Q: What surface of the target does this binder cover?

A: It covers a patch of helices, strands and loops on PheA, the bifunctional chorismate mutase/prephenate dehydratase of Buchnera aphidicola subsp. Baizongia pistaciae. The structures and binding effects described here, however plausible, are computed rather than measured.

Q: The target sequence is: MTLKNALLAFRNAINILDKNLINLLAKRKQLSLNIAHTKVKNNYPVRDIEREQMLLKNLTILGEKHFLNKKYIESLFSIILEDSVLTQKKWIKKYNLNKYKLEKISFLGSFGSYSHLAAQKYAKKHSKILTDKIYKNFSDVITSVEQQQSTYAILPIENQSSGLIIEVYKLLQKTPLFIIGNIYIHANHCLLAKKYTPILKIQKIYSHIQPFKQCSKFISLFPNWKLSNTTSTSEAIQHVAKENDNTIAALGNESYGELNKLEVIAKNISNKRNNITQFIILAQKKTYITNKKTHLKTIILISKKNENCEKIIRNILHKNKITLLKLKYYVTSKVLLEKIFFIEIENIYCIKHILKQFTIEIKCIKILGCF

The starting binder, a nanobody, is: QVQLVESGGGVVQPGRSLRLSCAASGFTFDDYYMGWYRQAPGKQRELVASIQSEGDYTDYAFSVKGRFTISRDNSKNTMYLQMNSLKPEDTAVYYCARGYGTGSEYQFDVWGQGTQVTVSS

Co-folded model of the target and the binder:
Amino acid sequence: MTLKNALLAFRNAINILDKNLINLLAKRKQLSLNIAHTKVKNNYPVRDIEREQMLLKNLTILGEKHFLNKKYIESLFSIILEDSVLTQKKWIKKYNLNKYKLEKISFLGSFGSYSHLAAQKYAKKHSKILTDKIYKNFSDVITSVEQQQSTYAILPIENQSSGLIIEVYKLLQKTPLFIIGNIYIHANHCLLAKKYTPILKIQKIYSHIQPFKQCSKFISLFPNWKLSNTTSTSEAIQHVAKENDNTIAALGNESYGELNKLEVIAKNISNKRNNITQFIILAQKKTYITNKKTHLKTIILISKKNENCEKIIRNILHKNKITLLKLKYYVTSKVLLEKIFFIEIENIYCIKHILKQFTIEIKCIKILGCF
Amino acid sequence: QVQLVESGGGVVQPGRSLRLSCAASGFTFDDYYMGWYRQAPGKQRELVASIQSEGDYTDYAFSVKGRFTISRDNSKNTMYLQMNSLKPEDTAVYYCARGYGTGSEYQFDVWGQGTQVTVSS
């Protein structure tokens, strides 16, 4: 028997063993997928550090009984465990996308609107994949969630330039939906044009009335500019992007401008430094509230004819050492002097005590949300 | 059965005035922003003025600011546009529209059929 024949036989035996090792790793991976299926049904997290550490400990003990180095076994199974965790995460993500249909978020406007940006910001903040549903009026936005056609609605309630969005407040009085969060969007209008457009060559600006009003000081620096109103900032951006004309520009948001391959010629051109729009998120189900530390925000709607209602509200909050974050109102009847108050408060604990005091002194109260 | 019906258009000489009316039916008028749009031949439709549902907040296009006044009477379900110091460039079909303001944008979902305003000598 030659040495070459013995070496070839050992290499063939190793090849057979390697095939068996790969087969066992494949079977282990399939069991990890079965575990992922169980975890998604019971809402368990993918990574279980205590389980992983116990498994490694037991495997190193077993490996030492078979004359395998402890560090070798730890390294090998650490790689296997990290692959298992990654595989489970990918499978659960794909399963949720396929089984439950993507959750939907409804808003008023168009692609590229500030409402669309608010919806995207909410989805990112909460690590959600949401399908956008766009409507032409606020009532349909709210109805889509009430009828379970969408999971969330996002609506503006206040803009620093235009004030309260009274039409939304009126809808909030009627809807059984809950406010589960808010998003703030800076209306940072930009002057947008085709690449390499000198500002001094611009002759005509496209946008709608509100950005023109909000950027009026900047626009006044260029008295020869012709202003053309469009139905939306998104339409203005699309028009400028479509035309082969280096003398036109649009006012609109930077992100939609970049999506349409326009260049920012100027930014931070609004009259107010921080023109912020507050958006709220509505859903059928309340936010689950834990008793851990948190800055709970409670939103209360109060309907009252009493001229002293604001003083009563402030007194109750002061006595209970509760931070008043916002107090706003609008007049529902000038003849009857009826007002609707919208109150945001911050506290650490339970609103039941506050509600009891409000009910005694102010009888028409609706809790819109605690989050 | 939501309807917006414009009236009050016509032919006038430069420097004169017109008052447009928009009668609304089939919805709760005071739940909505209202707006006036115009469209000249061969041009895109443009927003001229808008008014909040309770009448306190208004916006105007720069080309009409100081000359046009938007108002509404929620008890009559009617919106108005008082157009003073009319110019030939104000010649257009004027449309009433219903919708919402979002703070930085408008969204209108219902439109009237329009009324012609012609300013010529």

Numbering sequentially along each chain, without an antibody scheme, what sits where?

A: Of the binder's loops, CDR1 and CDR2 meet target Glu167 and Lys170, while CDR3 spreads across Tyr114, Phe138 and Gln210. The framework rests against target Ile209 and Phe212.

Q: One mutant has glutamine in place of Tyr100 and valine in place of Ser104, in CDR3. The tyrosine lies against target Leu108, Asn137, Phe138 and Glu167, and the serine meets Tyr114 and Gln210. Is this likely to hurt?

A: No, predicted binding stays about the same, and the starting design is kept. Gln100 retains target Asn137 and Phe138, hydrogen-bonding to the latter's backbone, while Val104 touches Tyr114 and His189. Gains and losses may cancel.

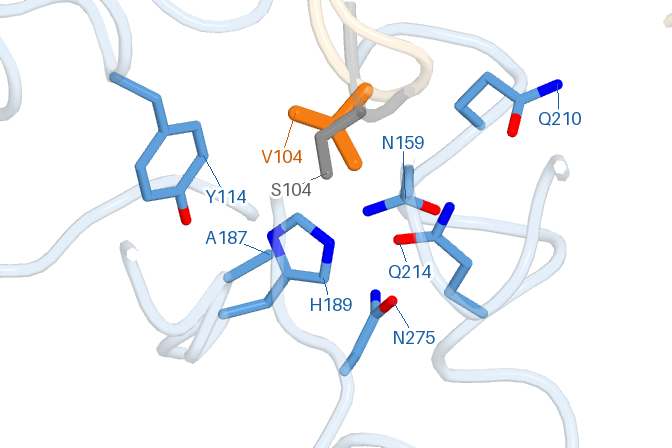
Valine (orange) in place of Ser104 (gray), with target residues including Tyr114, His189 and Gln210 in blue. In every panel, a dashed line is a polar contact in that particular model; the text goes by what most predictions agree on, which may be fewer bonds.

Q: How would you categorise threonine in place of both Ser104 and Glu105? The serine touches target Tyr114 and Gln210, and the glutamate hydrogen-bonds with Tyr114, Gln210 and Thr233.

A: As strongly affinity-reducing, by prediction. No reliable pose emerges. Losing the glutamate's bonds could be responsible, but the changes are not separated.

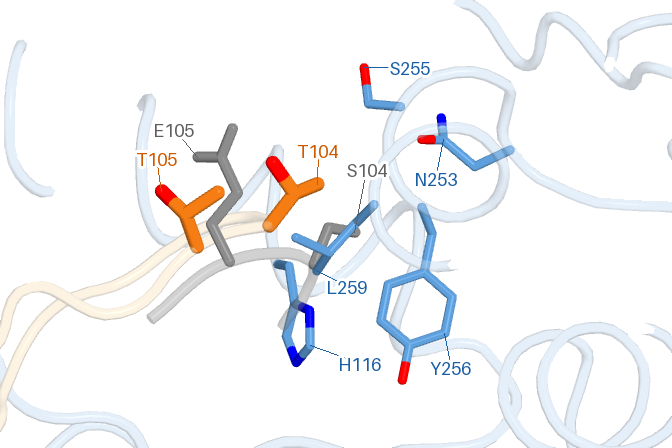
Threonine in place of Ser104 and Glu105, with the earlier binder overlaid and target His116, Asn253 and Tyr256 shown.

Q: In CDR2, Gln52 hydrogen-bonds to the backbone of target Leu164. How does a mutant with tyrosine in its place bind?

A: Far more weakly than the starting design, the predictions say. Its placement is uncertain, perhaps because a rigid ring fits poorly against that backbone.

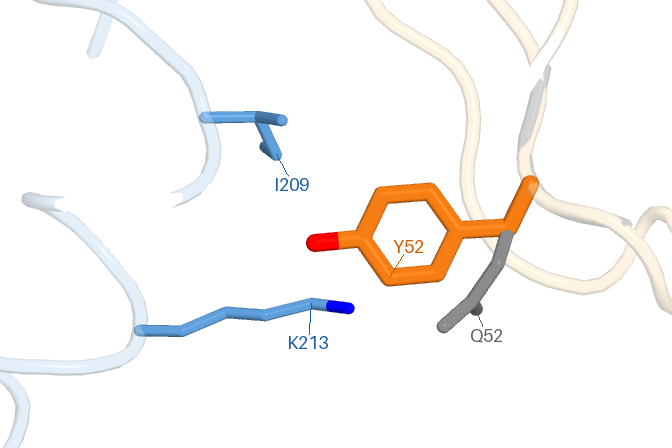
Tyrosine in place of Gln52, with the earlier binder overlaid and target Ile209 and Lys213 shown.

Q: Rate aspartate in place of Ser104 together with tryptophan in place of Gln107. The serine meets target Tyr114 and Gln210, and the glutamine rests on Leu108, Gly109 and Lys136.

A: The pair is predicted to help, and this becomes the best design so far. Asp104 keeps target Tyr114 and hydrogen-bonds to Asn159, Gln214, Asn275 and Thr277, while Trp107 covers Leu108 and Gly109. A carboxylate plausibly suits those polar donors, and a broad ring the leucine, but neither change can take sole credit.

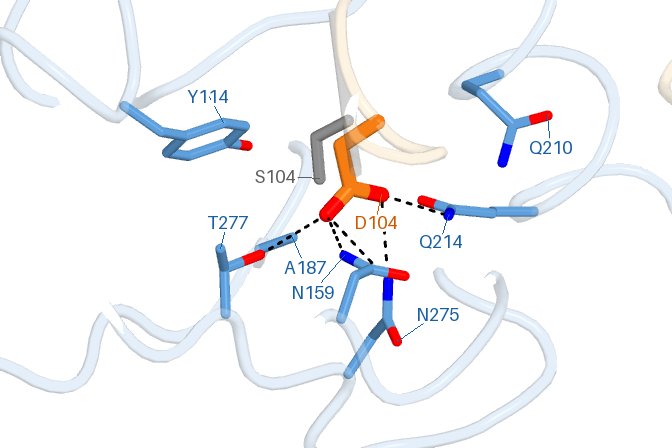
Aspartate in place of Ser104, among target Tyr114, Asn159, Gln214, Asn275 and Thr277.

Q: Good or bad for binding: tyrosine in place of Asp104, the residue making those hydrogen bonds?

A: Bad, in the predictions. Tyr104 touches target Tyr114 and Asn159 and bonds to Thr277, but the bonds to Asn159, Gln214 and Asn275 disappear. The ring seems a poor substitute for a compact acceptor.

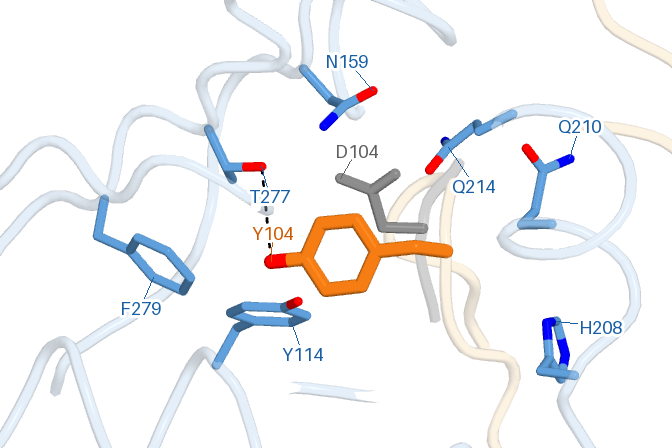
Tyrosine in place of Asp104, near target Tyr114, Asn159 and Thr277.

Q: Gly101 in CDR3 only grazes target Ile165. Does histidine in its place damage the interface?

A: No, it is expected to benefit binding greatly, and it is carried forward. His101 settles against target Gln210, probably filling space that glycine leaves empty. It may also stiffen the loop.

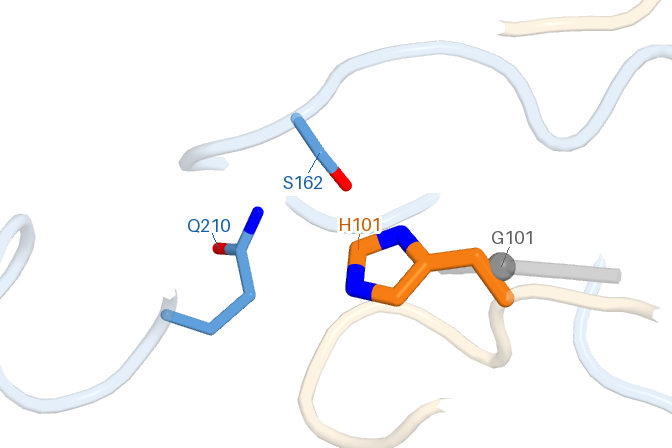
Histidine in place of Gly101, beside target Ser162 and Gln210.

Q: Tyr32 in CDR1 makes only glancing contact with target Glu167. Is aspartate in its place likely to hurt?

A: Yes, predicted binding falls sharply, and no dependable pose is found. The aspartate may repel Glu167, or the ring may be needed to support the binder's own loops.

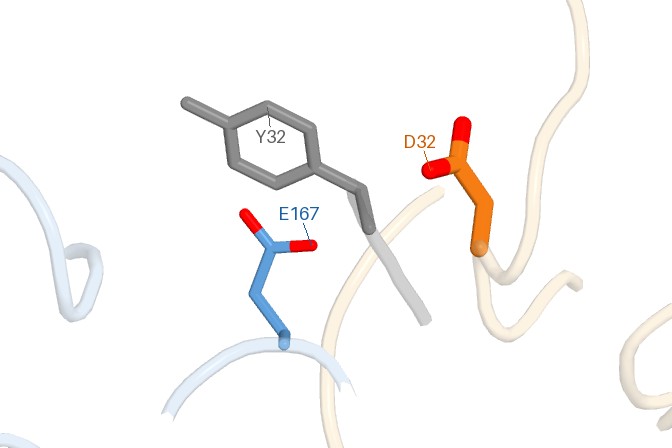
Aspartate in place of Tyr32, with target Glu167.

Q: Categorise lysine in place of Gln52, which now touches target Ile166 as well as bonding to the Leu164 backbone.

A: Affinity-reducing, as modelled. Lys52 bonds to the backbones of target Ser162 and Leu164 but loses Ile166. That packing may matter more than the added bond.

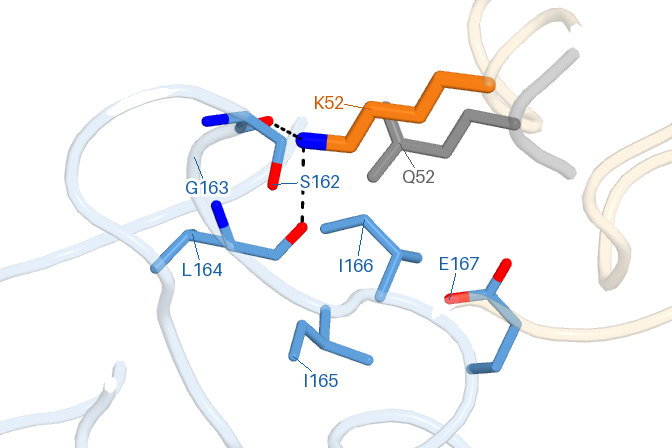
Lysine in place of Gln52, near target Ser162, Leu164 and Ile166.

Q: With Gln52 contacting target Leu164 and Ile166, how does tyrosine in its place compare with the best design so far?

A: It is predicted to bind much more weakly, again without a trustworthy pose. The altered CDR3 apparently does nothing to accommodate a ring here.

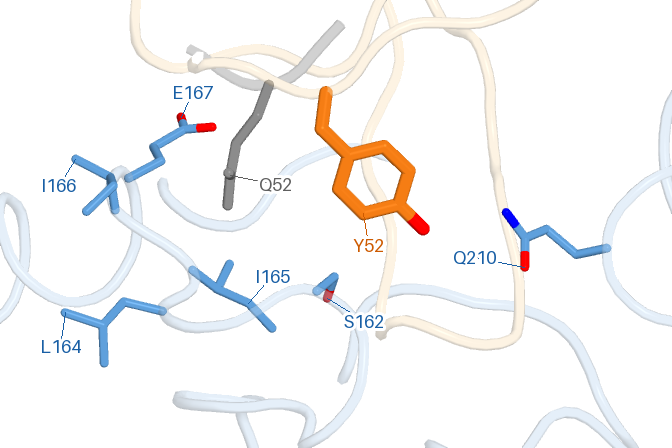
Tyrosine in place of Gln52, with target Leu164, Ile166 and Glu167.

Q: Glu54 in CDR2 forms a salt bridge with target Lys170, bonds to Ser333 and lies against Ile166, Tyr330 and Thr332. Does tyrosine in its place help, hurt or do neither?

A: It probably hurts, though the prediction leaves some doubt. Tyr54 keeps the packing but loses the Ser333 bonds and trades the salt bridge for a hydrogen bond, suggesting that the charge is useful.

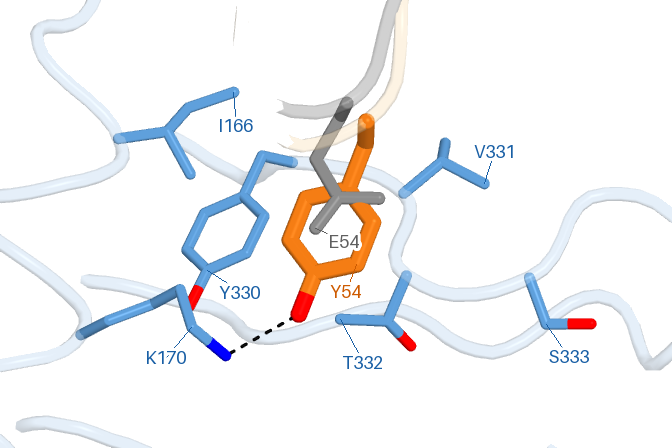
Tyrosine in place of Glu54, among target Lys170, Tyr330, Thr332 and Ser333.

Q: Is arginine in place of Gln52, the partner of target Leu164 and Ile166, good or bad?

A: Good for predicted binding, so it joins the best design so far. Arg52 keeps both contacts, while binder Tyr32, Tyr37 and Ser53 gain hydrogen bonds to target Asn137, Thr231 and Lys170, respectively. Its own contacts do not explain the gain, and given the lysine result, neither does charge alone.

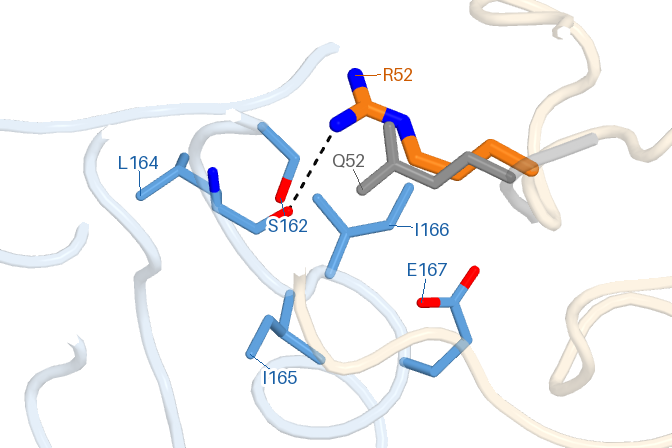
Arginine in place of Gln52, beside target Leu164 and Ile166.

Q: Glu105 now hydrogen-bonds to target His208, Ser232 and Thr233, while Asp109 touches target Lys136 and bonds to Asn137. Does serine in place of Glu105, with leucine in place of Asp109, damage the interface?

A: Yes, computed binding suffers badly, and the binder sits differently. Ser105 finds no lasting partner, and Leu109 lies against target Leu108 and Phe138. Either lost acid could have been anchoring CDR3.

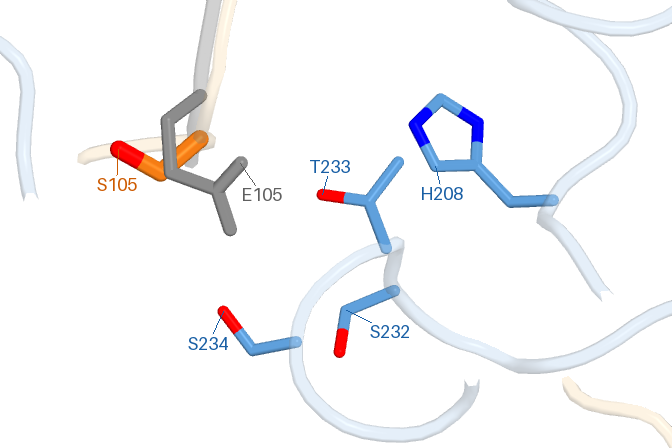
Serine in place of Glu105, with target His208, Ser232 and Thr233.

Q: Asp31 in CDR1 forms a salt bridge with target Lys174. Is glutamine in its place likely to hurt?

A: Yes, the predicted loss is large. The pose shifts, and Gln31 merely brushes the helix carrying Lys174. The charge pair likely holds this edge of the interface down.

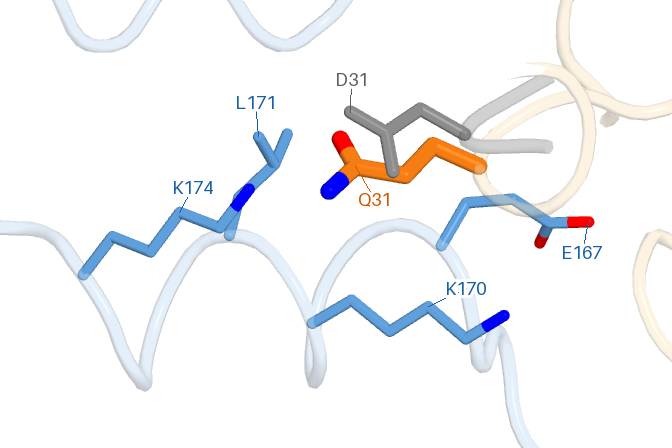
Glutamine in place of Asp31, near target Glu167, Lys170, Leu171 and Lys174.

Q: Categorise valine in place of Asp104, which at this stage touches target Tyr114 and bonds through its own backbone to His208.

A: Slightly affinity-reducing, by prediction, so aspartate stays. Val104 keeps Tyr114 but loses the His208 bond. The retained packing may limit the cost.

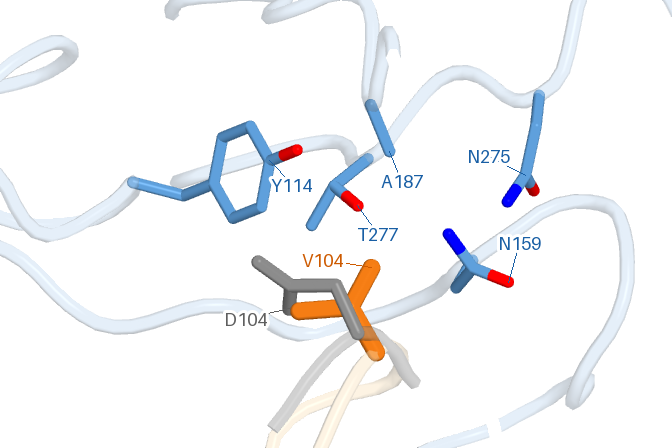
Valine in place of Asp104, near target Tyr114, Asn159 and Thr277.

Q: Which design is best overall?

A: The one with arginine in place of Gln52, histidine in place of Gly101, aspartate in place of Ser104 and tryptophan in place of Gln107. It is predicted to bind far better than the start, with a confidently modelled interface.

Its sequence is: QVQLVESGGGVVQPGRSLRLSCAASGFTFDDYYMGWYRQAPGKQRELVASIRSEGDYTDYAFSVKGRFTISRDNSKNTMYLQMNSLKPEDTAVYYCARGYHTGDEYWFDVWGQGTQVTVSS

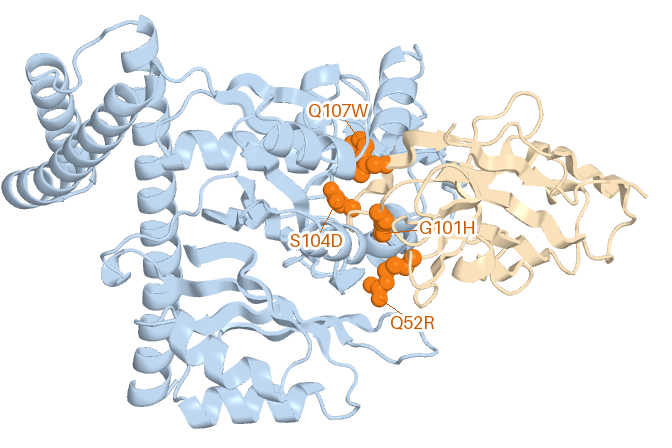
The whole complex, with the target pale blue, the binder pale orange and the side chains that differ from the start as orange spheres.

Q: What does this target want from a binder?

A: The predictions favor acids facing its lysines: aspartate at binder position 31 for Lys174 and, less certainly, glutamate at 54 for Lys170. At 52 they prefer arginine, which reaches the target's Leu164 backbone while touching Ile166.

In CDR3 they favor histidine at 101 against target Gln210, and aspartate at 104 beside Tyr114, though only narrowly over valine. Tryptophan at 107 over target Leu108, glutamate at 105 by Thr233 and aspartate at 109 by Asn137 have support only from paired changes.

They disfavor tyrosine at 52 or 104, lysine at 52, glutamine at 31 and aspartate in place of Tyr32, a sign that even a residue with little target contact can matter.